# Fitting a nanobody to an acidic face of a SnoaL-like protein

An acidic surface is an awkward place to bind, because every carboxylate that a binder covers loses water and needs a hydrogen bond or a positive charge in return. This site, on a bacterial SnoaL-like domain-containing protein, spread such groups over helices and a connecting loop, among amides and a little hydrophobic surface. The binder was a nanobody, numbered here sequentially along its chain, as is the target.

Target sequence: MSMENQKDITLQFNEAITNQDIDGLAVLMTDDHVFIDSANTEFRGKDKALQAWQGFFEAFPEYKNVFDQVEAKTDTVVILGHSICPSNKELDGPAIWTAKVEGDKLAEWRVYEDTSENRKKLGIAG

Starting nanobody: DVQLVESGGGLVQPGGSLRLSCAASESILKTNSMAWYRQGPGEQRELVAVISIRGNTLYADSVKGRFTISRDNAKNMVYLLMSNLRPEDTAVYYCNRNSREPWGQGTQVTVSS

Structure prediction before any mutation:
């Protein structure tokens, strides 16, 4: 599995999030997919993750992620960027994501607050 | 305004084939995975197949290996090629994105012995 393939799958996952495309998310998830939000809440299993995304899209239909930098490492894609959500300032600002790809699907999607502590943990300069 | 127009249904014998077509607006196709759903008499609508914007697919277990979903963005079309049809495939077939209103009128597929 190439690093370019990992980036491409990760970008497709974000396109599905931005477009509120639940079916598109489902196509890209492994059966044992896990979603971890910025509060470290885990939604284990494809069905639970999709239910979480459905609820999120209903609550925040304008939510979008903007990827500023995308770097694939051995088994993890690290993304720096920000989220746009004018109706909720807690969702409107800098963020870090990580994605773990298995084959042609995402096994894990994780969101971190963009803090110096998390940048250090994730090996991000600056 | 969303317009989804399904066609290609008909009466077919078991083991036969049909190709369903869905005309969808360019704006929908650019931003959505597209899917086929079906609804038998007295049943809830169920997902049959999904094709993502980039062409990745997902199928219900009941149709894997028999049905093929495809999309042609240049023609604003989504297709469902159905092979080895069975009586239990009898239903009205709909195309949509994420089960959102509005739905099209659907196209009836009837598989009779």
């Amino acid at each position: 599995m190439s690093m370019e393939n990992q980036k491409d799958i990760t970008l497709q996952f974000n396109e599905a999030i931005t477009n509120q495309d639940i079916d598109g998310l489902a196509v890209l998830m492994t059966d044992d997919h896990v979603f971890i939000d910025s509060a470290n809440t885990e939604f284990r299993g494809k069905d639970k993750a999709l239910q979480a995304w459905q609820g999120f899209f209903e609550a925040f239909p304008e939510y979008k992620n903007v990827f500023d930098q995308v770097e694939a490492k051995t088994d993890t894609v690290v993304i720096l960027g920000h989220s746009i959500c004018p109706s909720n300032k807690e969702l409107d600002g800098p963020a870090i994501w990580t994605a773990k790809v298995e084959g042609d699907k995402l096994a894990e999607w994780r969101v971190y607050e963009d803090t110096s502590e998390n940048r250090k943990k994730l090996g991000i300069a600056g | 305004d969303v317009q989804l127009v399904e066609s290609g249904g008909g009466l077919v014998q078991p083991g036969g084939s049909l190709r369903l077509s869905c005309a969808a607006s360019e704006s929908i196709l650019k931003t959505n995975s597209m899917a086929w759903y079906r609804q038998g008499p007295g049943e809830q609508r169920e997902l049959v197949a999904v094709i993502s914007i980039r062409g990745n697919t997902l199928y219900a277990d009941s149709v894997k290996g028999r049905f093929t979903i495809s999309r042609d963005n240049a023609k604003n079309m989504v297709y469902l090629l159905m092979s080895n049809l069975r009586p239990e495939d009898t239903a009205v077939y709909y195309c949509n994105r994420n089960s959102r209103e509005p739905w099209g009128q659907g196209t009836q597929v009837t598989v009779s012995s």

In the starting model, the nanobody's CDR1 and CDR3 met the target between Asn19 and Gly24, with framework Tyr37 hydrogen-bonding to target Asp23. CDR2 reached the target's Asp8, Gln12, Glu15 and Val27. Every structure here, and every gain, loss or tie in binding, is a computational estimate, not a measurement. Each candidate was built on the running best and compared with it.

## Thr31Ile, Leu58Asp and Asn98Asp

The nanobody's Thr31 made a backbone hydrogen bond to target Asn19, and Leu58 lay against target Val27. Asn98, in CDR3, hydrogen-bonded to target Asp21 and the backbone of Ile22 and Asp23. The variant with Thr31Ile, Leu58Asp and Asn98Asp was predicted to bind far less strongly, and it had no reliable modelled position. Carboxylates beside a valine and an acidic loop were plausible liabilities, though the changes could not be separated.

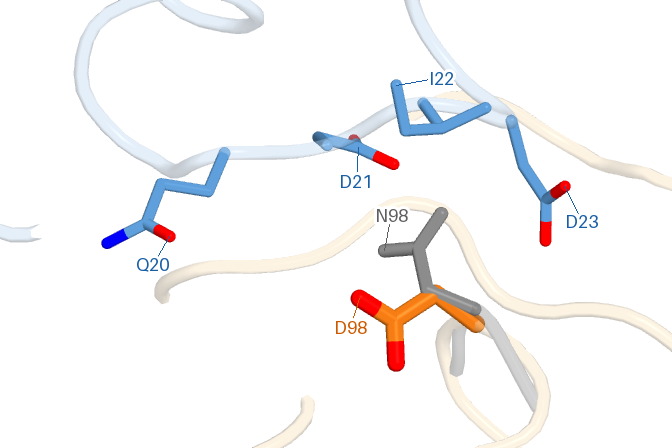
Asn98Asp laid onto the earlier pose near target Gln20 to Asp23, with the old side chain gray, the new one orange and target residues blue. Here and below, any dashes link polar atoms that lie close in one sampled model; the text counts only contacts that most of the models share.

## Val50Arg

Val50, in the nanobody's CDR2, rested on target Asp23 and Val27. Put simply, Val50Arg was predicted to make the binder stick much less tightly. No convincing complex emerged. Despite the nearby acid, arginine was probably too long for a space that valine filled snugly.

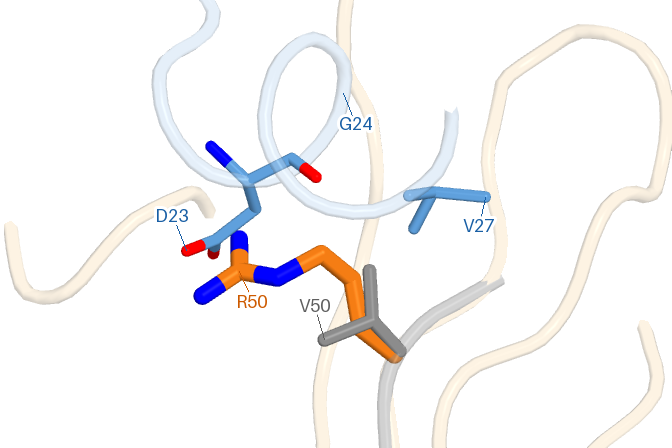
Val50Arg laid onto the earlier pose, with target Asp23, Gly24 and Val27.

## Ser33Thr, Ala35Ser and Arg54Thr

In the nanobody's CDR1, Ser33 hydrogen-bonded to target Asp21 and the Gly24 backbone, while Ala35 grazed Asp23. CDR2's Arg54 formed salt bridges with target Asp8 and Glu15. With Ser33Thr, Ala35Ser and Arg54Thr applied, computed binding fell steeply, and the docking became uncertain. Losing the arginine's charge or crowding position 33 could each have been responsible.

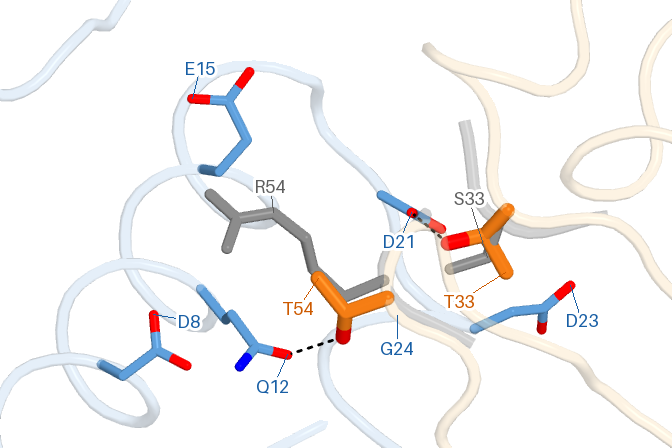
Ser33Thr and Arg54Thr, with target Asp8, Gln12, Glu15, Asp21, Asp23 and Gly24.

## Arg54Lys, Asn56Leu and Arg100Gln

Beside the salt-bridging Arg54, the nanobody's Asn56 hydrogen-bonded to target Gln12. Arg100, in CDR3, bonded to the backbone of target Gln20. The Arg54Lys, Asn56Leu and Arg100Gln variant was expected to bind much more weakly, and its placement could not be trusted. Lysine kept the charge without arginine's broad hydrogen-bonding head, and leucine had no polar group for Gln12, but no single change could be blamed.

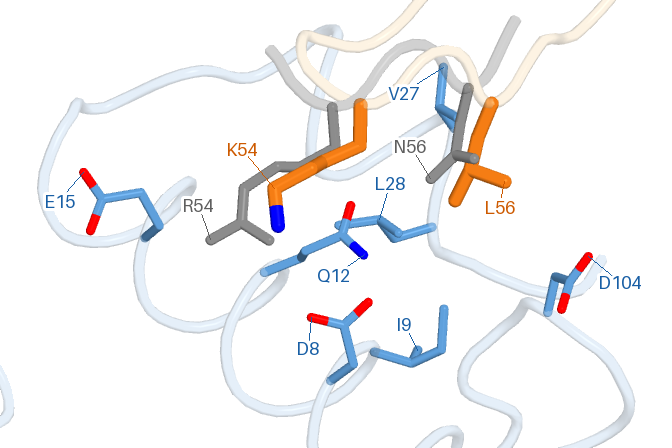
Asn56Leu and Arg54Lys, with target residues including Asp8, Gln12 and Glu15.

## Ile53Thr

Ile53, in CDR2, only brushed target Asn19. Ile53Thr left the binder sticking about as before in the prediction. The threonine made no lasting contact, suggesting that little depended on this side chain. The starting design remained the running best.

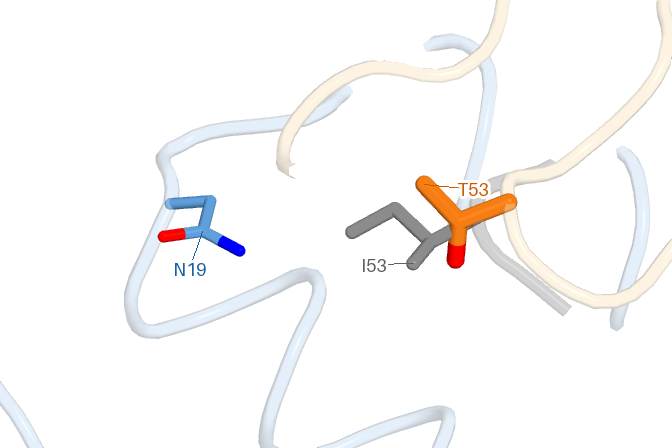
Ile53Thr beside target Asn19.

## Asn56Phe

This candidate put an aromatic ring in place of the nanobody amide that bonded to target Gln12. With Asn56Phe, binding was expected to drop sharply. The model found no dependable arrangement, perhaps because a rigid ring gave up the hydrogen bond and could not adapt to the surface.

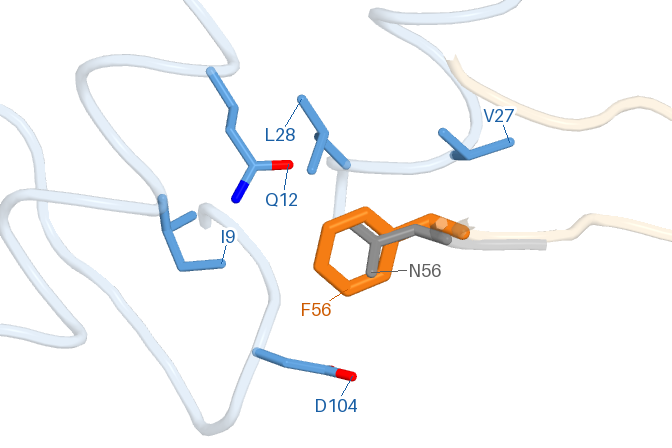
Asn56Phe, with target Ile9, Gln12, Val27, Leu28 and Asp104.

## Asn56Thr

The same asparagine, the partner of target Gln12, next became a small alcohol. The Asn56Thr variant was predicted to bind far less strongly, with no settled pose. Polarity alone seemed insufficient, and the short, branched threonine may not have reached Gln12.

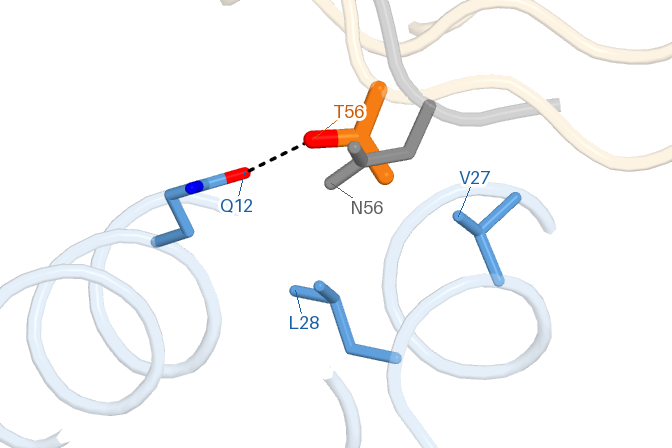
Asn56Thr, with target Gln12, Val27 and Leu28.

## Arg97Lys, Asn98Arg and Arg100Ser

In the nanobody's CDR3, Arg97 skimmed target Asp23, Asn98 nestled against Asp21 to Asp23, and Arg100 held the Gln20 backbone. Together, Arg97Lys, Asn98Arg and Arg100Ser made the modelled binder stick far less tightly. The complex was poorly defined. Arginine probably could not reproduce the close hydrogen bonding of Asn98, although the other changes may have contributed.

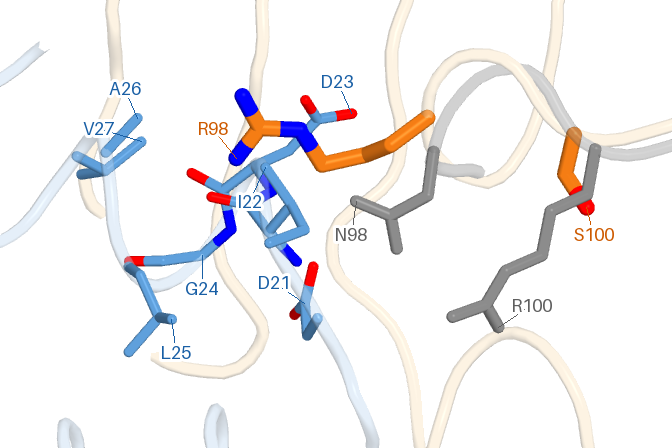
Asn98Arg and Arg100Ser laid onto the earlier pose, with target Asp21 to Val27.

## Ala35Val

The methyl group of the nanobody's Ala35 lay just within reach of target Asp23. When Ala35Val was applied, predicted binding went down heavily, and no credible binding mode remained. Valine probably pressed extra hydrocarbon against the carboxylate without offering a hydrogen bond.

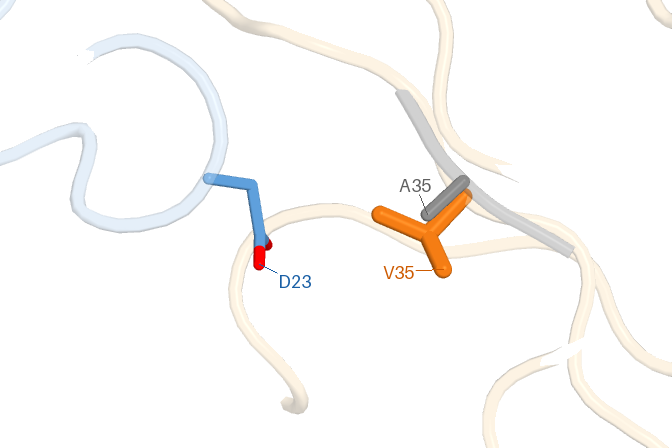
Ala35Val beside target Asp23.

## Val50Ala

Here the nanobody valine covering target Asp23 and Val27 was trimmed to a methyl group. The Val50Ala variant was computed to bind much less strongly and could not be placed with confidence. Alanine presumably left a gap. Taken with the arginine result, this suggested a need for a hydrophobic group of about valine's size.

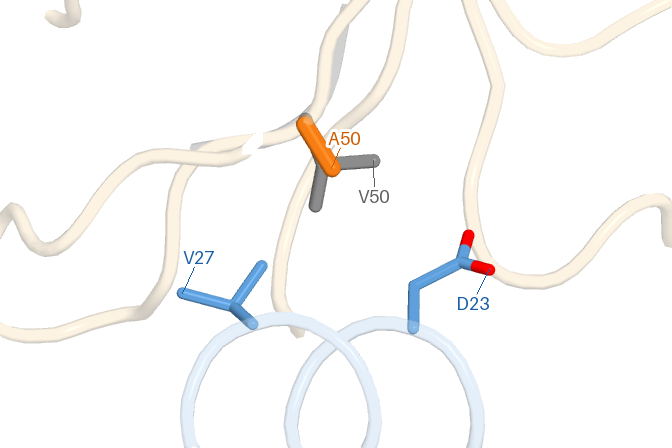
Val50Ala, with target Asp23 and Val27.

## Ser33Arg

The nanobody's Ser33 sat against target Asp23, bonding to Asp21 through both its backbone and its hydroxyl. Ser33Arg was predicted to loosen the binder's hold greatly. The pose became unreliable, probably because a long side chain had no room so close to the target's backbone, whatever its charge.

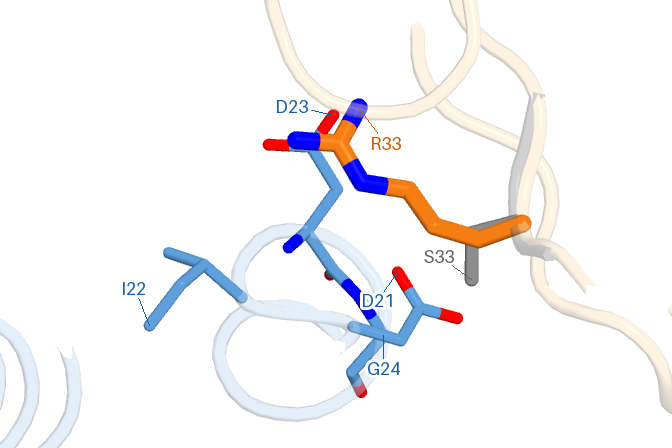
Ser33Arg laid onto the earlier pose, with target Asp21 to Gly24.

## Ala35Thr, Asn56Arg and Arg97His

The nanobody's Ala35 and Arg97 both made marginal contact with target Asp23, while Asn56 bonded to Gln12. With Ala35Thr, Asn56Arg and Arg97His applied, computed binding rose substantially, and this candidate became the running best.

Thr35 now hydrogen-bonded to Asp23. Threonine is nearly valine's shape, so its hydroxyl plausibly supplied what valine had lacked. Arg56 kept a hydrogen bond to Gln12, lay against Gln12 and Leu28, and took over the Asp8 salt bridge from Arg54. His97 still hardly touched Asp23. The contacts pointed toward positions 35 and 56, but the gain belonged to the set.

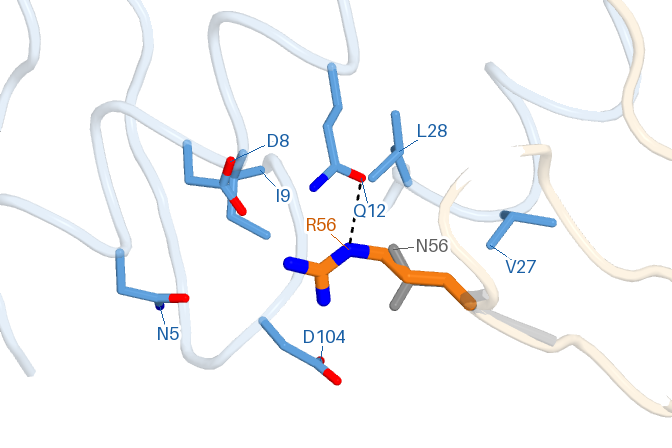
Asn56Arg, with target residues including Asp8, Gln12 and Leu28.

## Arg56Met

The nanobody's new Arg56 paired with target Asp8 and bonded to Gln12. The Arg56Met variant was predicted to bind less strongly, so arginine stayed. Met56 settled against target Val27, Leu28 and Asp104, while Arg54 recovered Asp8 and Thr31 registered a backbone bond to Asn19. A long, flexible chain could apparently fit here, but its packing seemed a poor exchange for arginine's charge and hydrogen bonding.

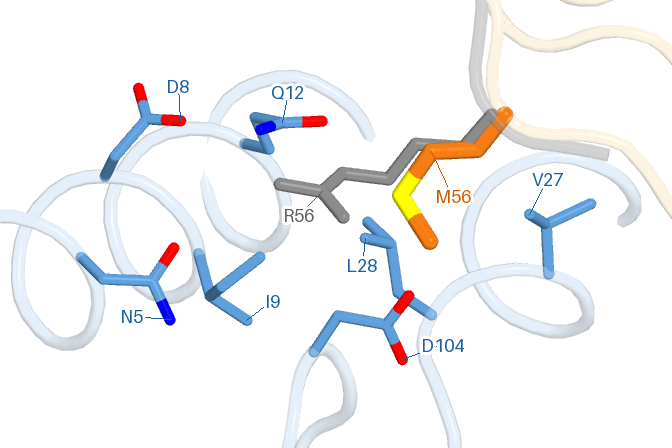
Arg56Met, with target residues including Asp8, Gln12, Val27, Leu28 and Asp104.

## Asn98Asp

This time the CDR3 asparagine was changed alone, at its station beside target Asp21 and the Ile22 and Asp23 backbone. Asn98Asp made the binder stick far less tightly in the prediction, leaving no trustworthy pose. The shapes are nearly identical, so the likely cause was replacing a hydrogen-bond donor with a negative charge next to the target's aspartates. This change might also have been enough to undo the first candidate.

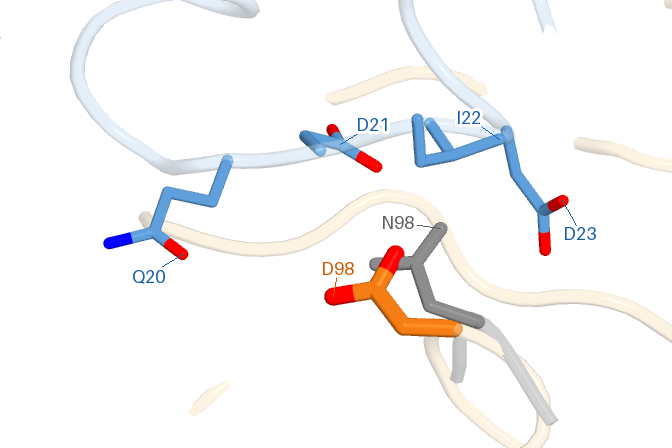
Asn98Asp laid onto the earlier pose, with target Gln20 to Asp23.

## Ser52Thr

Ser52, in CDR2, made only glancing contact with target Val27. With Ser52Thr, predicted binding went up, and the change was carried forward. Thr52 packed against Val27, probably because its added methyl extended the hydrophobic cover provided by the nanobody's Val50 and Leu58.

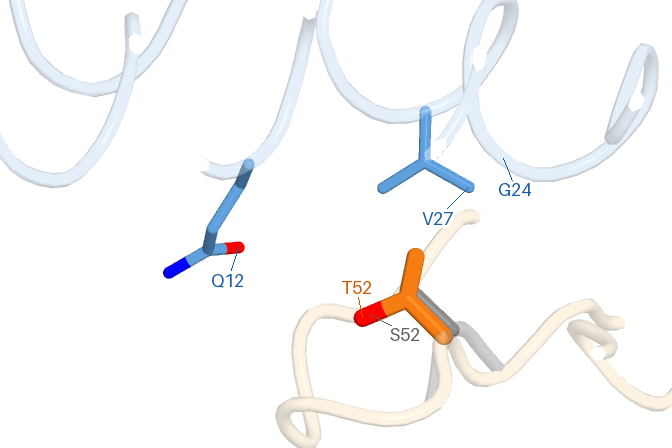
Ser52Thr, with target Gln12, Gly24 and Val27.

## Asn32Tyr

Asn32, in CDR1, lay at the fringe of target Asp21. The Asn32Tyr variant was predicted to bind more strongly and became the running best. Tyr32 itself touched Asn19 and Asp21 only lightly. Neighbouring Thr31 gained packing against Asn19, while Arg100 lost its bond to the Gln20 backbone. The loop may have shifted, but these contacts did not clearly explain the gain.

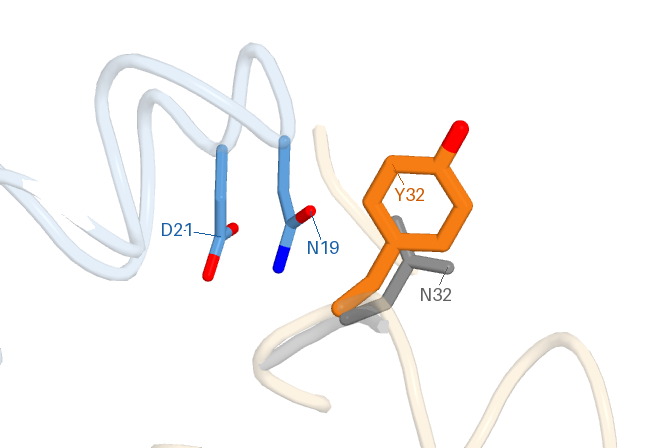
Asn32Tyr, with target Asn19 and Asp21.

## What the target wants from a binder

The best design overall carried Asn32Tyr, Ala35Thr, Ser52Thr, Asn56Arg and Arg97His. It was predicted to bind far better than the start, with a confidently modelled interface.

Final nanobody: DVQLVESGGGLVQPGGSLRLSCAASESILKTYSMTWYRQGPGEQRELVAVITIRGRTLYADSVKGRFTISRDNAKNMVYLLMSNLRPEDTAVYYCNHNSREPWGQGTQVTVSS

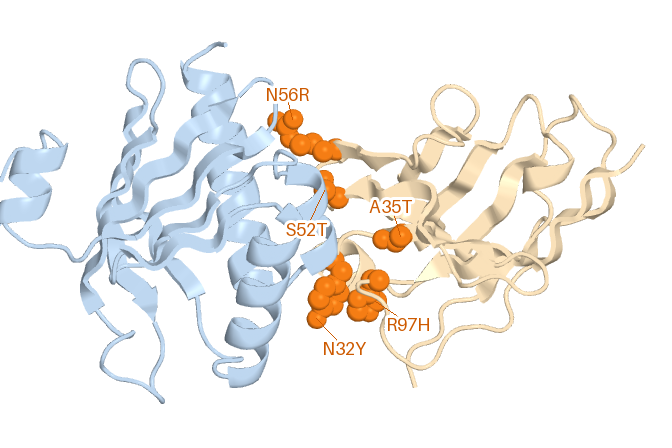
The final complex, with the target pale blue, the nanobody pale orange and the side chains that differ from the start as orange spheres.

The predictions favored compact hydrogen-bond donors against the target's Asp21 to Gly24 stretch, supplied by the nanobody's Ser33, Thr35 and Asn98, with Thr31 holding target Asn19 alongside. Around target Val27 they favored closely fitted nonpolar groups from Val50, Thr52 and Leu58. The exposed acidic helix suited long, positive side chains, with Arg54 paired to target Glu15 and Arg56 to Asp8 and Gln12. Tyrosine was preferred to asparagine at nanobody position 32 for unclear reasons, and position 53 tolerated threonine.

The models argued against an acid at nanobody position 98, valine at 35, a much smaller residue at 50, and phenylalanine, threonine or methionine at 56. They also disfavored arginine at 33 and 50: on this acidic target, positive charge appeared to help only where there was room for the side chain carrying it.